The target is a PRD domain-containing protein from Proteus mirabilis.

Target sequence: MTHFIQSITNIVKYYLNIEYDIGSLNYRRFVTHLRYFSIRLFSQPENDHEPLENELLDIIKDKYHQPYMCCLKISKFIKDKYNCTLDDNEILYLIIHIAKIAEDNKKMNK

Starting minibinder sequence: SKRRFKKAVLAEILPVLKSSGGSPKTLRRKLTRLAKRLVREVRAKVPDPKVAAELSAIIVNVAKTIYGKVKEFGFDNIIEVVKDLLSN

Predicted structure:
């Protein structure tokens, strides 16, 4: 559980070359999301009831290209380590989390 | 194209986000009303029923996506995302 979260936060940190603001709301939201994601991934729940449509993914991944590329690294890690595949709705959540953290890091380093 | 249509829907959603006073309940109500109006307009203006159904589904799915993301990320973050998607 802790290794899962640390691995993903390390991927983001080193791929985007950032430092986390651990006290920020966006970092807390990201870690909280990763906790719930890990529980869902490892407990084998029934299919989620979230929308299967990821209607905005095509325009979001173009606009947030570097966060999207980071999510592809995360997807490969999860597939290689746990033999699990992320759905597009989870990728959409991760893109936005990573984009907001990257924006916070920019403000922190100015 | 469908990308342009999605951006047009987002342009309609942005004022609703700004006018909901930070209330997800108000947002849900206003988004539901907006989605119903846009679907009515598509059905009236788009002659091919299959295309009208596709565009109507996009409207509903974009609205649902925005509502779900507001619940996770908060209003300010999603307003910024929508503004970013509309910029260029």
């Amino acid at each position: 559980m802790t290794h899962f979260i640390q691995s993903i936060t390390n991927i983001v940190k080193y791929y985007l070359n950032i430092e986390y603001d651990i006290g920020s709301l966006n970092y807390r939201r990201f870690v909280t999301h990763l906790r719930y994601f890990s529980i869902r991934l490892f407990s084998q729940p029934e299919n989620d009831h979230e929308p299967l449509e990821n209607e905005l993914l095509d325009i979001i991944k173009d606009k947030y290209h570097q966060p999207y590329m980071c999510c592809l690294k995360i997807s490969k890690f999860i597939k290689d380590k746990y033999n699990c595949t992320l759905d597009d709705n989870e990728i959409l959540y991760l893109i936005i989390h990573i984009a907001k953290i990257a924006e916070d890091n920019k403000k922190m380093n100015k | 194209s469908k990308r342009r249509f999605k951006k047009a829907v987002l342009a309609e959603i942005l004022p609703v986000l700004k006018s909901s006073g930070g209330s997800p309940k108000t947002l849900r109500r206003k988004l539901t009303r907006l989605a119903k109006r846009l679907v009515r307009e598509v059905r009236a203006k788009v002659p091919d029923p299959k295309v009208a159904a596709e565009l109507s589904a996009i409207i509903v799915n974009v609205a649902k996506t925005i509502y779900g993301k507001v619940k996770e990320f908060g209003f300010d973050n999603i307003i910024e995302v929508v503004k970013d998607l509309l910029s260029n």

Every structure and binding outcome described here is a computational prediction, and none has been measured in the lab.

What does the mutation N61Q do to the starting binder? Predicted binding drops sharply. N61, on the binder's third helix, lies against the target's E55 and hydrogen-bonds to it. Glutamine offers the same amide on a longer arm, but this variant cannot be placed reliably on the target, so there are no new contacts to explain the drop. The starting sequence remains the working design.

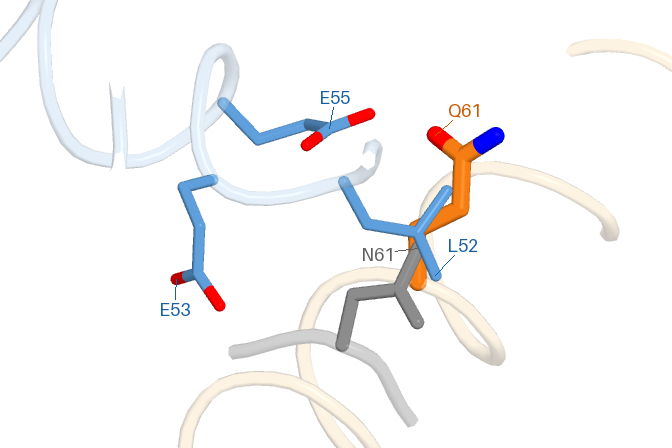
N61Q near target L52, E53 and E55, with the old side chain in gray, the new one in orange and target residues in blue. The close-ups each come from a single predicted structure, whose polar contacts are dashed; the description keeps to bonds found in a majority of the models.

How does K69R+D84T fare? It scores far below the working design and is discarded. The binder's K69 rests against target L92, Y93 and I96, while D84, on helix 4, hydrogen-bonds to target K63 and Y64. The variant has no trustworthy bound structure, and either mutation could be responsible.

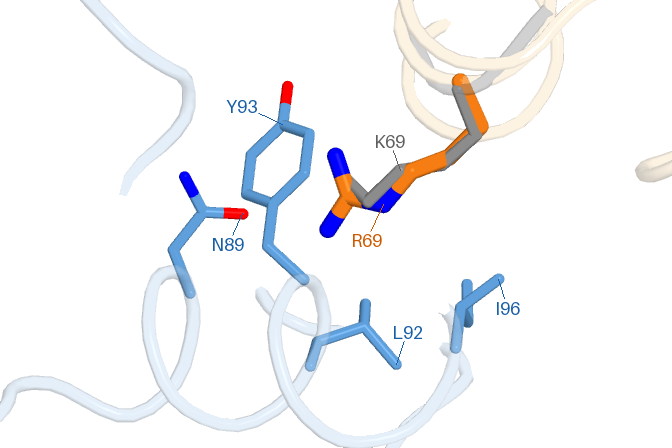
K69R, with the variant overlaid on the earlier design's pose, beside target N89, L92, Y93 and I96.

What about V62I+E80S? This variant is predicted to bind more tightly and becomes the working design. On helix 3, V62 touched target E55 and L56, whereas I62 touches only L56. On helix 4, S80 replaces a salt bridge to target K100 with a hydrogen bond and removes a negative charge near target E103. Binder K6 also gains contact with target I59, while binder I66 loses target L56. A better hydrophobic fit or less repulsion could explain the gain, but the pair shares the credit.

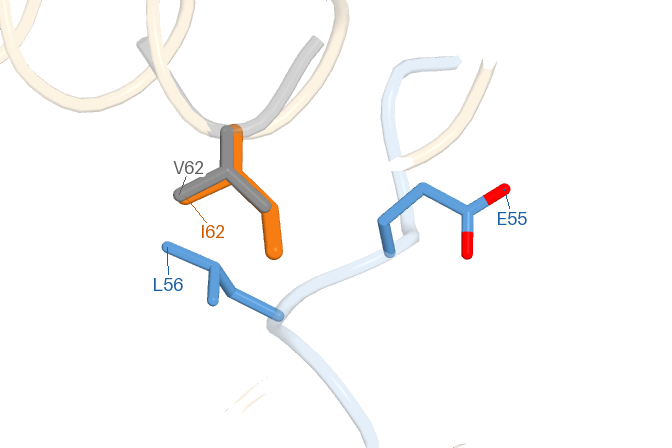
V62I beside target E55 and L56.

Does A8E make a difference? Predicted binding is essentially unchanged, and the mutation is not kept. Neither alanine nor glutamate makes lasting contact with the target from this spot on helix 1, which probably explains why the added charge is tolerated.

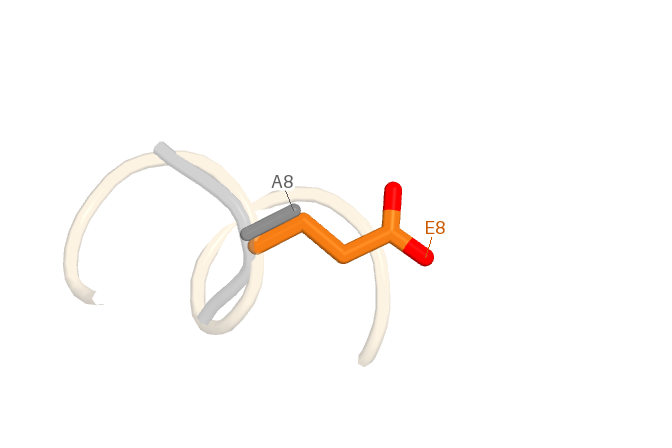
A8E, with no target residue near enough to be drawn.

What happens with K6N+I62F? Computed binding goes down steeply, so neither is adopted. K6, on helix 1, forms salt bridges with target E55 and D58, hydrogen-bonds to the E55 backbone and touches I59. The shorter, neutral asparagine merely rests against E55. Binder F62 reaches target E55 as well as L56, but its neighbors N61 and T65 lose their packing against those residues. Both lost charge pairing and crowding by the ring are plausible causes.

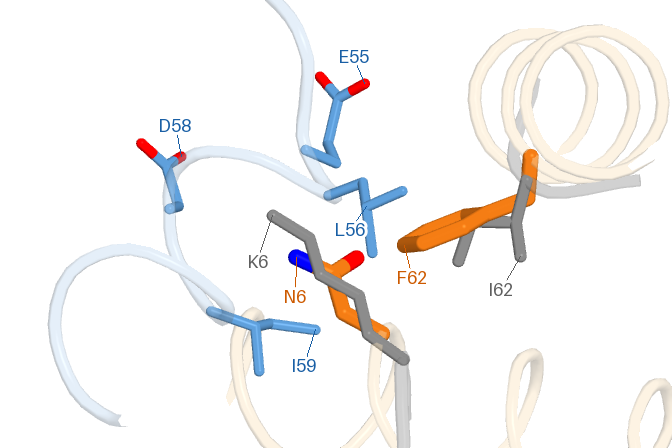
K6N+I62F with target E55, L56, D58 and I59.

Where does I62V+N77S land? It comes out far behind in the prediction, and I62 and N77 stay. The restored valine still meets target L56, though binder I58 loses contact with target E55. On helix 4, N77 hydrogen-bonded to target N26 and leaned on K100, but serine only grazes target R29 and K100. Serine may be too short here, although the return to valine could also contribute.

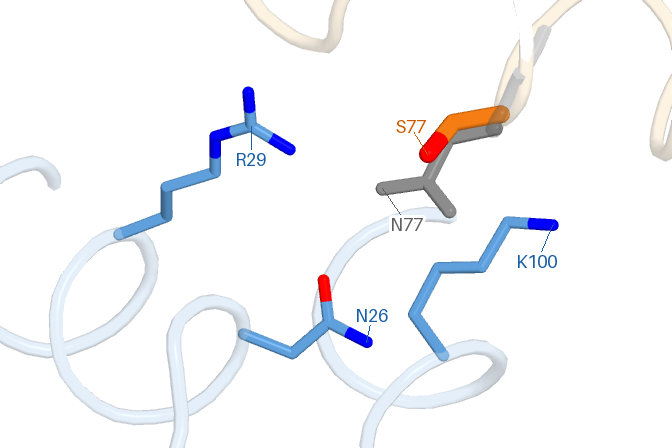
N77S among target N26, R29 and K100.

How does N61Q behave in the current working design? It is predicted to bind more weakly and is set aside. Here the binder's N61 simply lies against target E55, while Q61 touches target N54 and E55 and hydrogen-bonds to the backbone of E53 and E55. The contacts look richer, so they do not explain the loss.

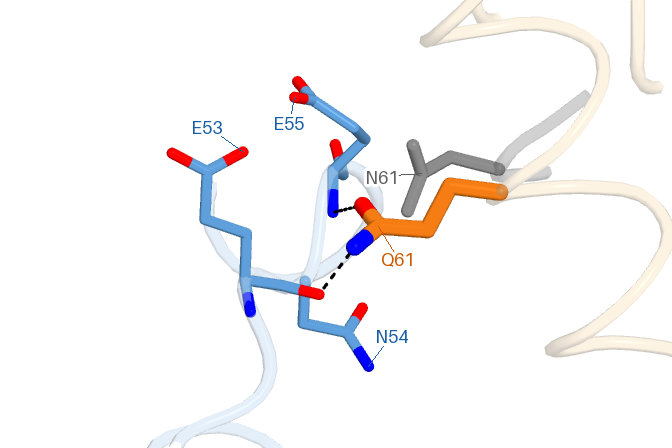
N61Q alongside target E53, N54 and E55.

What is the effect of K69L? Computed binding goes up, and the mutation joins the working design. The helix 3 lysine hydrogen-bonded to target N89 and lay against L92, Y93 and I96. Leucine keeps only the Y93 and I96 contacts, but the backbone of binder G68 now hydrogen-bonds to target Y93, and binder I66 regains target L56. This largely hydrophobic patch probably favors leucine because it can be covered without pulling a charged group away from water.

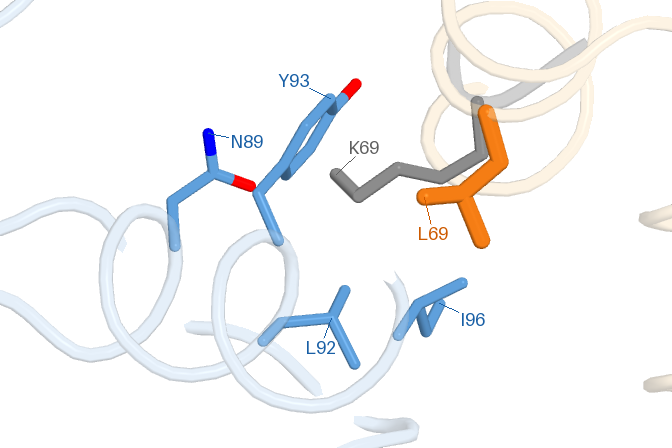
K69L with target N89, L92, Y93 and I96.

What comes of K18E+N61Q? The variant scores about level with the working design and is not carried forward. Position 18, on helix 1, has no persistent target contact with either charge. Binder N61 now already hydrogen-bonds to the backbone of target E53 and E55, and Q61 does the same while also touching target N54. Binder I66 slips off target L56. These contacts do not show why glutamine is tolerated this time.

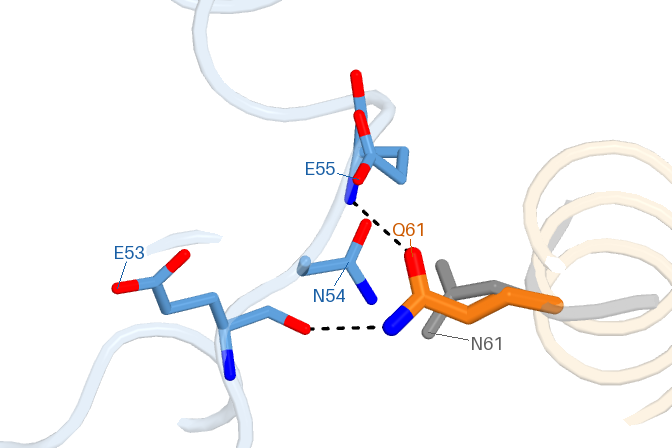
N61Q next to target E53, N54 and E55.

How does I66F+L85D compare? Predicted binding is reduced, and the pair is dropped. On helix 3, F66 meets target L56 as isoleucine did. On helix 4, L85 covered target I59, I60 and K63, but aspartate retains only K63. Binder K7 also loses target I59, and binder D84 loses its packing and backbone hydrogen bond with target K63. A charge facing isoleucines is a likely culprit, though L85D is not tested alone.

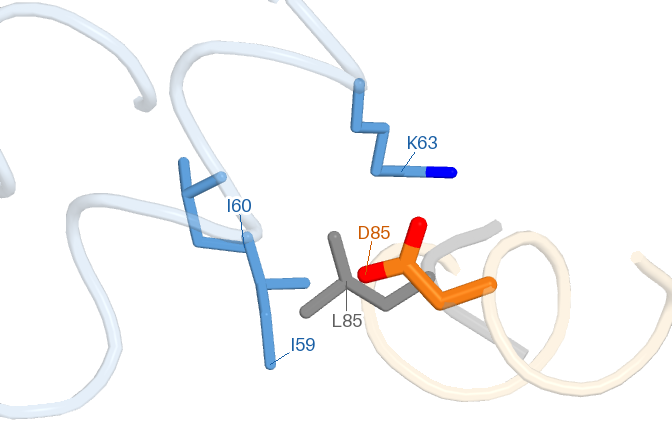
L85D beside target I59, I60 and K63.

And L10E+F73Y? This variant scores far below the working design, which stays as it is. L10, on helix 1, sits against target L56. F73, on helix 3, nestles among target Y93, I96 and H97 and hydrogen-bonds to R29 through its backbone. Both mutations bring polar groups into hydrophobic contacts, which may be costly, but the prediction yields no dependable complex in which to check that idea.

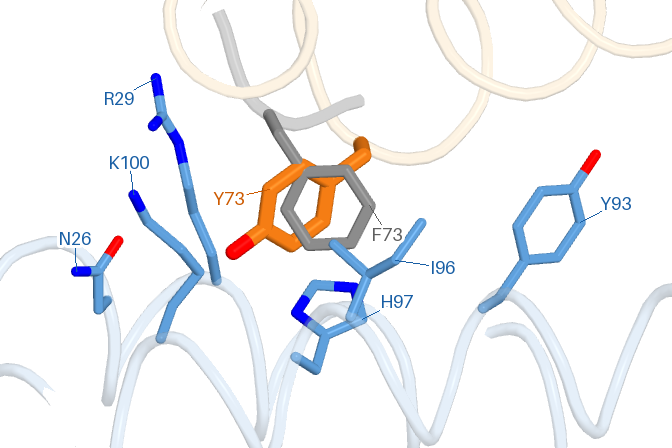
F73Y with target N26, R29, Y93, I96, H97 and K100.

What does K6R+F73L do? Computed binding holds about steady, and neither mutation is kept. Binder R6 preserves lysine's contacts with target E55 and I59 but lacks the salt bridge to D58. Binder L73 gives up target Y93 while retaining I96, H97 and the backbone bond to R29. Elsewhere, binder E72 gains packing against target H33, and binder R3 loses it against target I59. Keeping a positive charge at 6 and a hydrophobic group at 73 may be enough here.

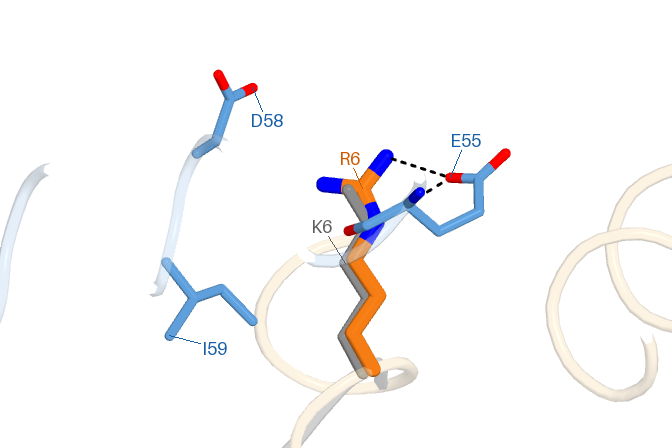
K6R near target E55, D58 and I59.

How about F73V+N77D? It comes out behind in the prediction and is rejected. Binder V73 loses target Y93, as leucine did, but now the neighbors loosen too: binder G68 loses its bond to Y93, and binder L69 and E72 lose packing against target I96 and H97, respectively. Binder D77 trades hydrogen bonds to target N26 and K100 for a salt bridge with R29, and binder V81 picks up target I96. Valine may underfill the site, or the trade at 77 may be unfavorable.

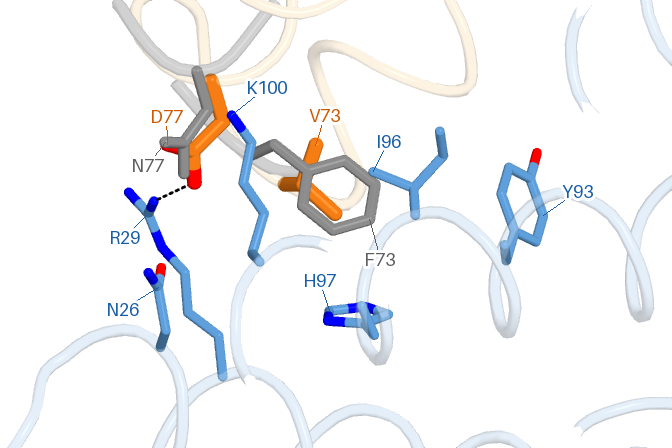
F73V+N77D amid target N26, R29, Y93, I96, H97 and K100.

What follows from N77Q+V81F? The variant is predicted to bind more weakly, so the working design stands. Binder Q77 hydrogen-bonds to target R29 as well as N26, but loses the backbone bond to K100. Also on helix 4, V81 touched only target Y64, whereas F81 reaches I60 and I96 too. Meanwhile, binder I66 and D84 lose packing against target L56 and K63, respectively. The larger side chains may be gaining contacts at the expense of the surrounding fit.

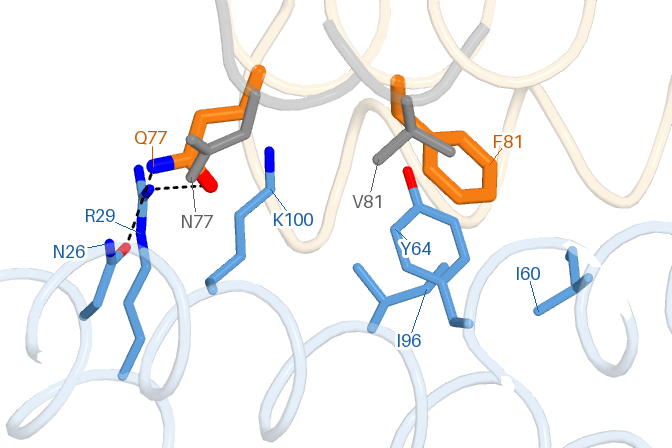
N77Q+V81F with target N26, R29, I60, Y64, I96 and K100.

How does the design respond to L10P+I58A? Computed binding goes down, and both mutations are left out. On helix 3, A58 still touches target E55. Binder P10 loses leucine's contact with target L56 and only brushes I59. Binder R3 and I62 also lose packing against target I59 and L56, respectively, and binder K6 loses its bond to the target's E55 backbone. Proline may distort helix 1, though its effect cannot be separated from the alanine's.

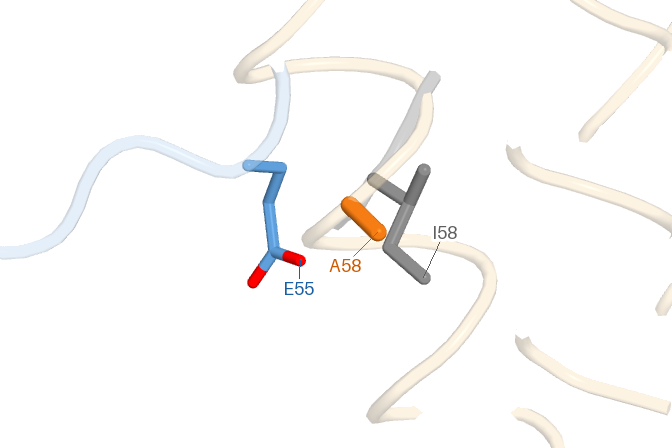
I58A beside target E55.

Does S87H change the prediction? It scores about the same, so serine stays. S87, in the binder's tail, hydrogen-bonds to target K63 through both backbone and side chain. Histidine makes only glancing contact with K63, and binder R3 comes away from target I59. The tail's hydrogen bonds seem to contribute little.

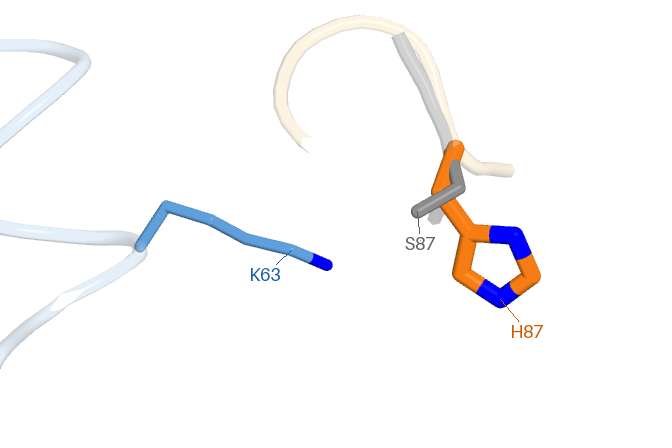
S87H next to target K63.

What happens with L10R? Predicted binding is greatly reduced, and leucine is retained. Arginine leaves target L56 for I59. Along helix 1, R3 loses target I59 and its salt bridge to D62, and K6 loses its bond to the target's E55 backbone. A new salt bridge from binder D84 to target K63 and a contact from binder N88 to target I59 do not compensate. This single mutation suggests that a hydrophobic residue at 10 helps seat the whole helix.

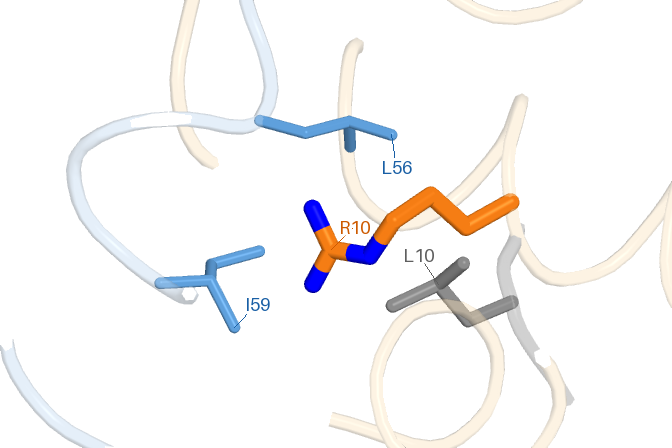
L10R with target L56 and I59.

Where does I58V leave things? It comes out roughly even in the prediction and is not adopted. Both side chains rest against target E55 from helix 3, so isoleucine's extra carbon appears dispensable.

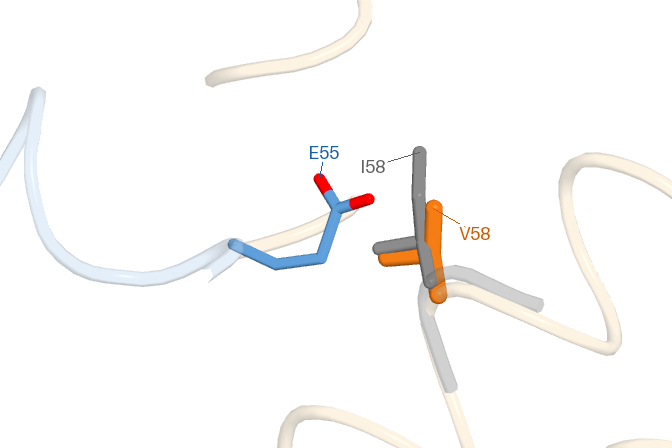
I58V alongside target E55.

The best design overall carries V62I+K69L+E80S and is predicted to bind far more tightly than the starting binder, with a confidently modelled interface.

Final sequence: SKRRFKKAVLAEILPVLKSSGGSPKTLRRKLTRLAKRLVREVRAKVPDPKVAAELSAIIVNIAKTIYGLVKEFGFDNIISVVKDLLSN

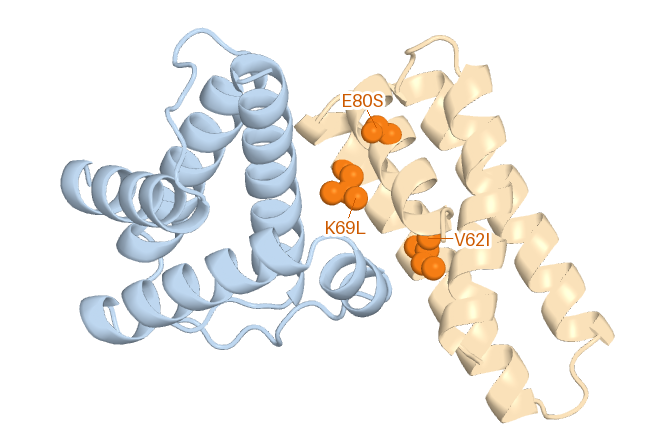
The whole final complex, with the target in pale blue, the binder in pale orange and the side chains that differ from the start as orange spheres.

The predictions favor a binder that covers two hydrophobic areas of this target. Around target L56, I59 and I60, that means aliphatic side chains at binder L10, I62, I66 and L85, with the most direct evidence for L10. Around target Y93, I96 and H97, it means leucine over lysine at binder position 69 and a sizeable hydrophobic residue at 73, either phenylalanine or, at least alongside K6R, leucine. Binder V81 adds a compact contact with target Y64.

Around those areas, the favored design sets the positive binder residues R3 and K6 against target E55, D58 and D62. Binder N61 hydrogen-bonds to the target's loop at E53 and E55, binder N77 to target N26 and K100, and binder D84 to target K63 and Y64. A neutral residue at binder position 80 may help by avoiding repulsion from target E103. Binder positions 8, 18, 58 and 87 appear to allow some variation.

The predictions argue against charge at binder position 10 and show no benefit from glutamine at 61. Less certainly, because the mutations came in pairs, they also disfavor proline at 10, aspartate at 85, loss of the positive charge at 6, aromatic bulk at 62, 66 or 81, valine or tyrosine at 73, and replacement of N77. On this target, they favor side chains that match the local size and polarity over those that simply make more contacts.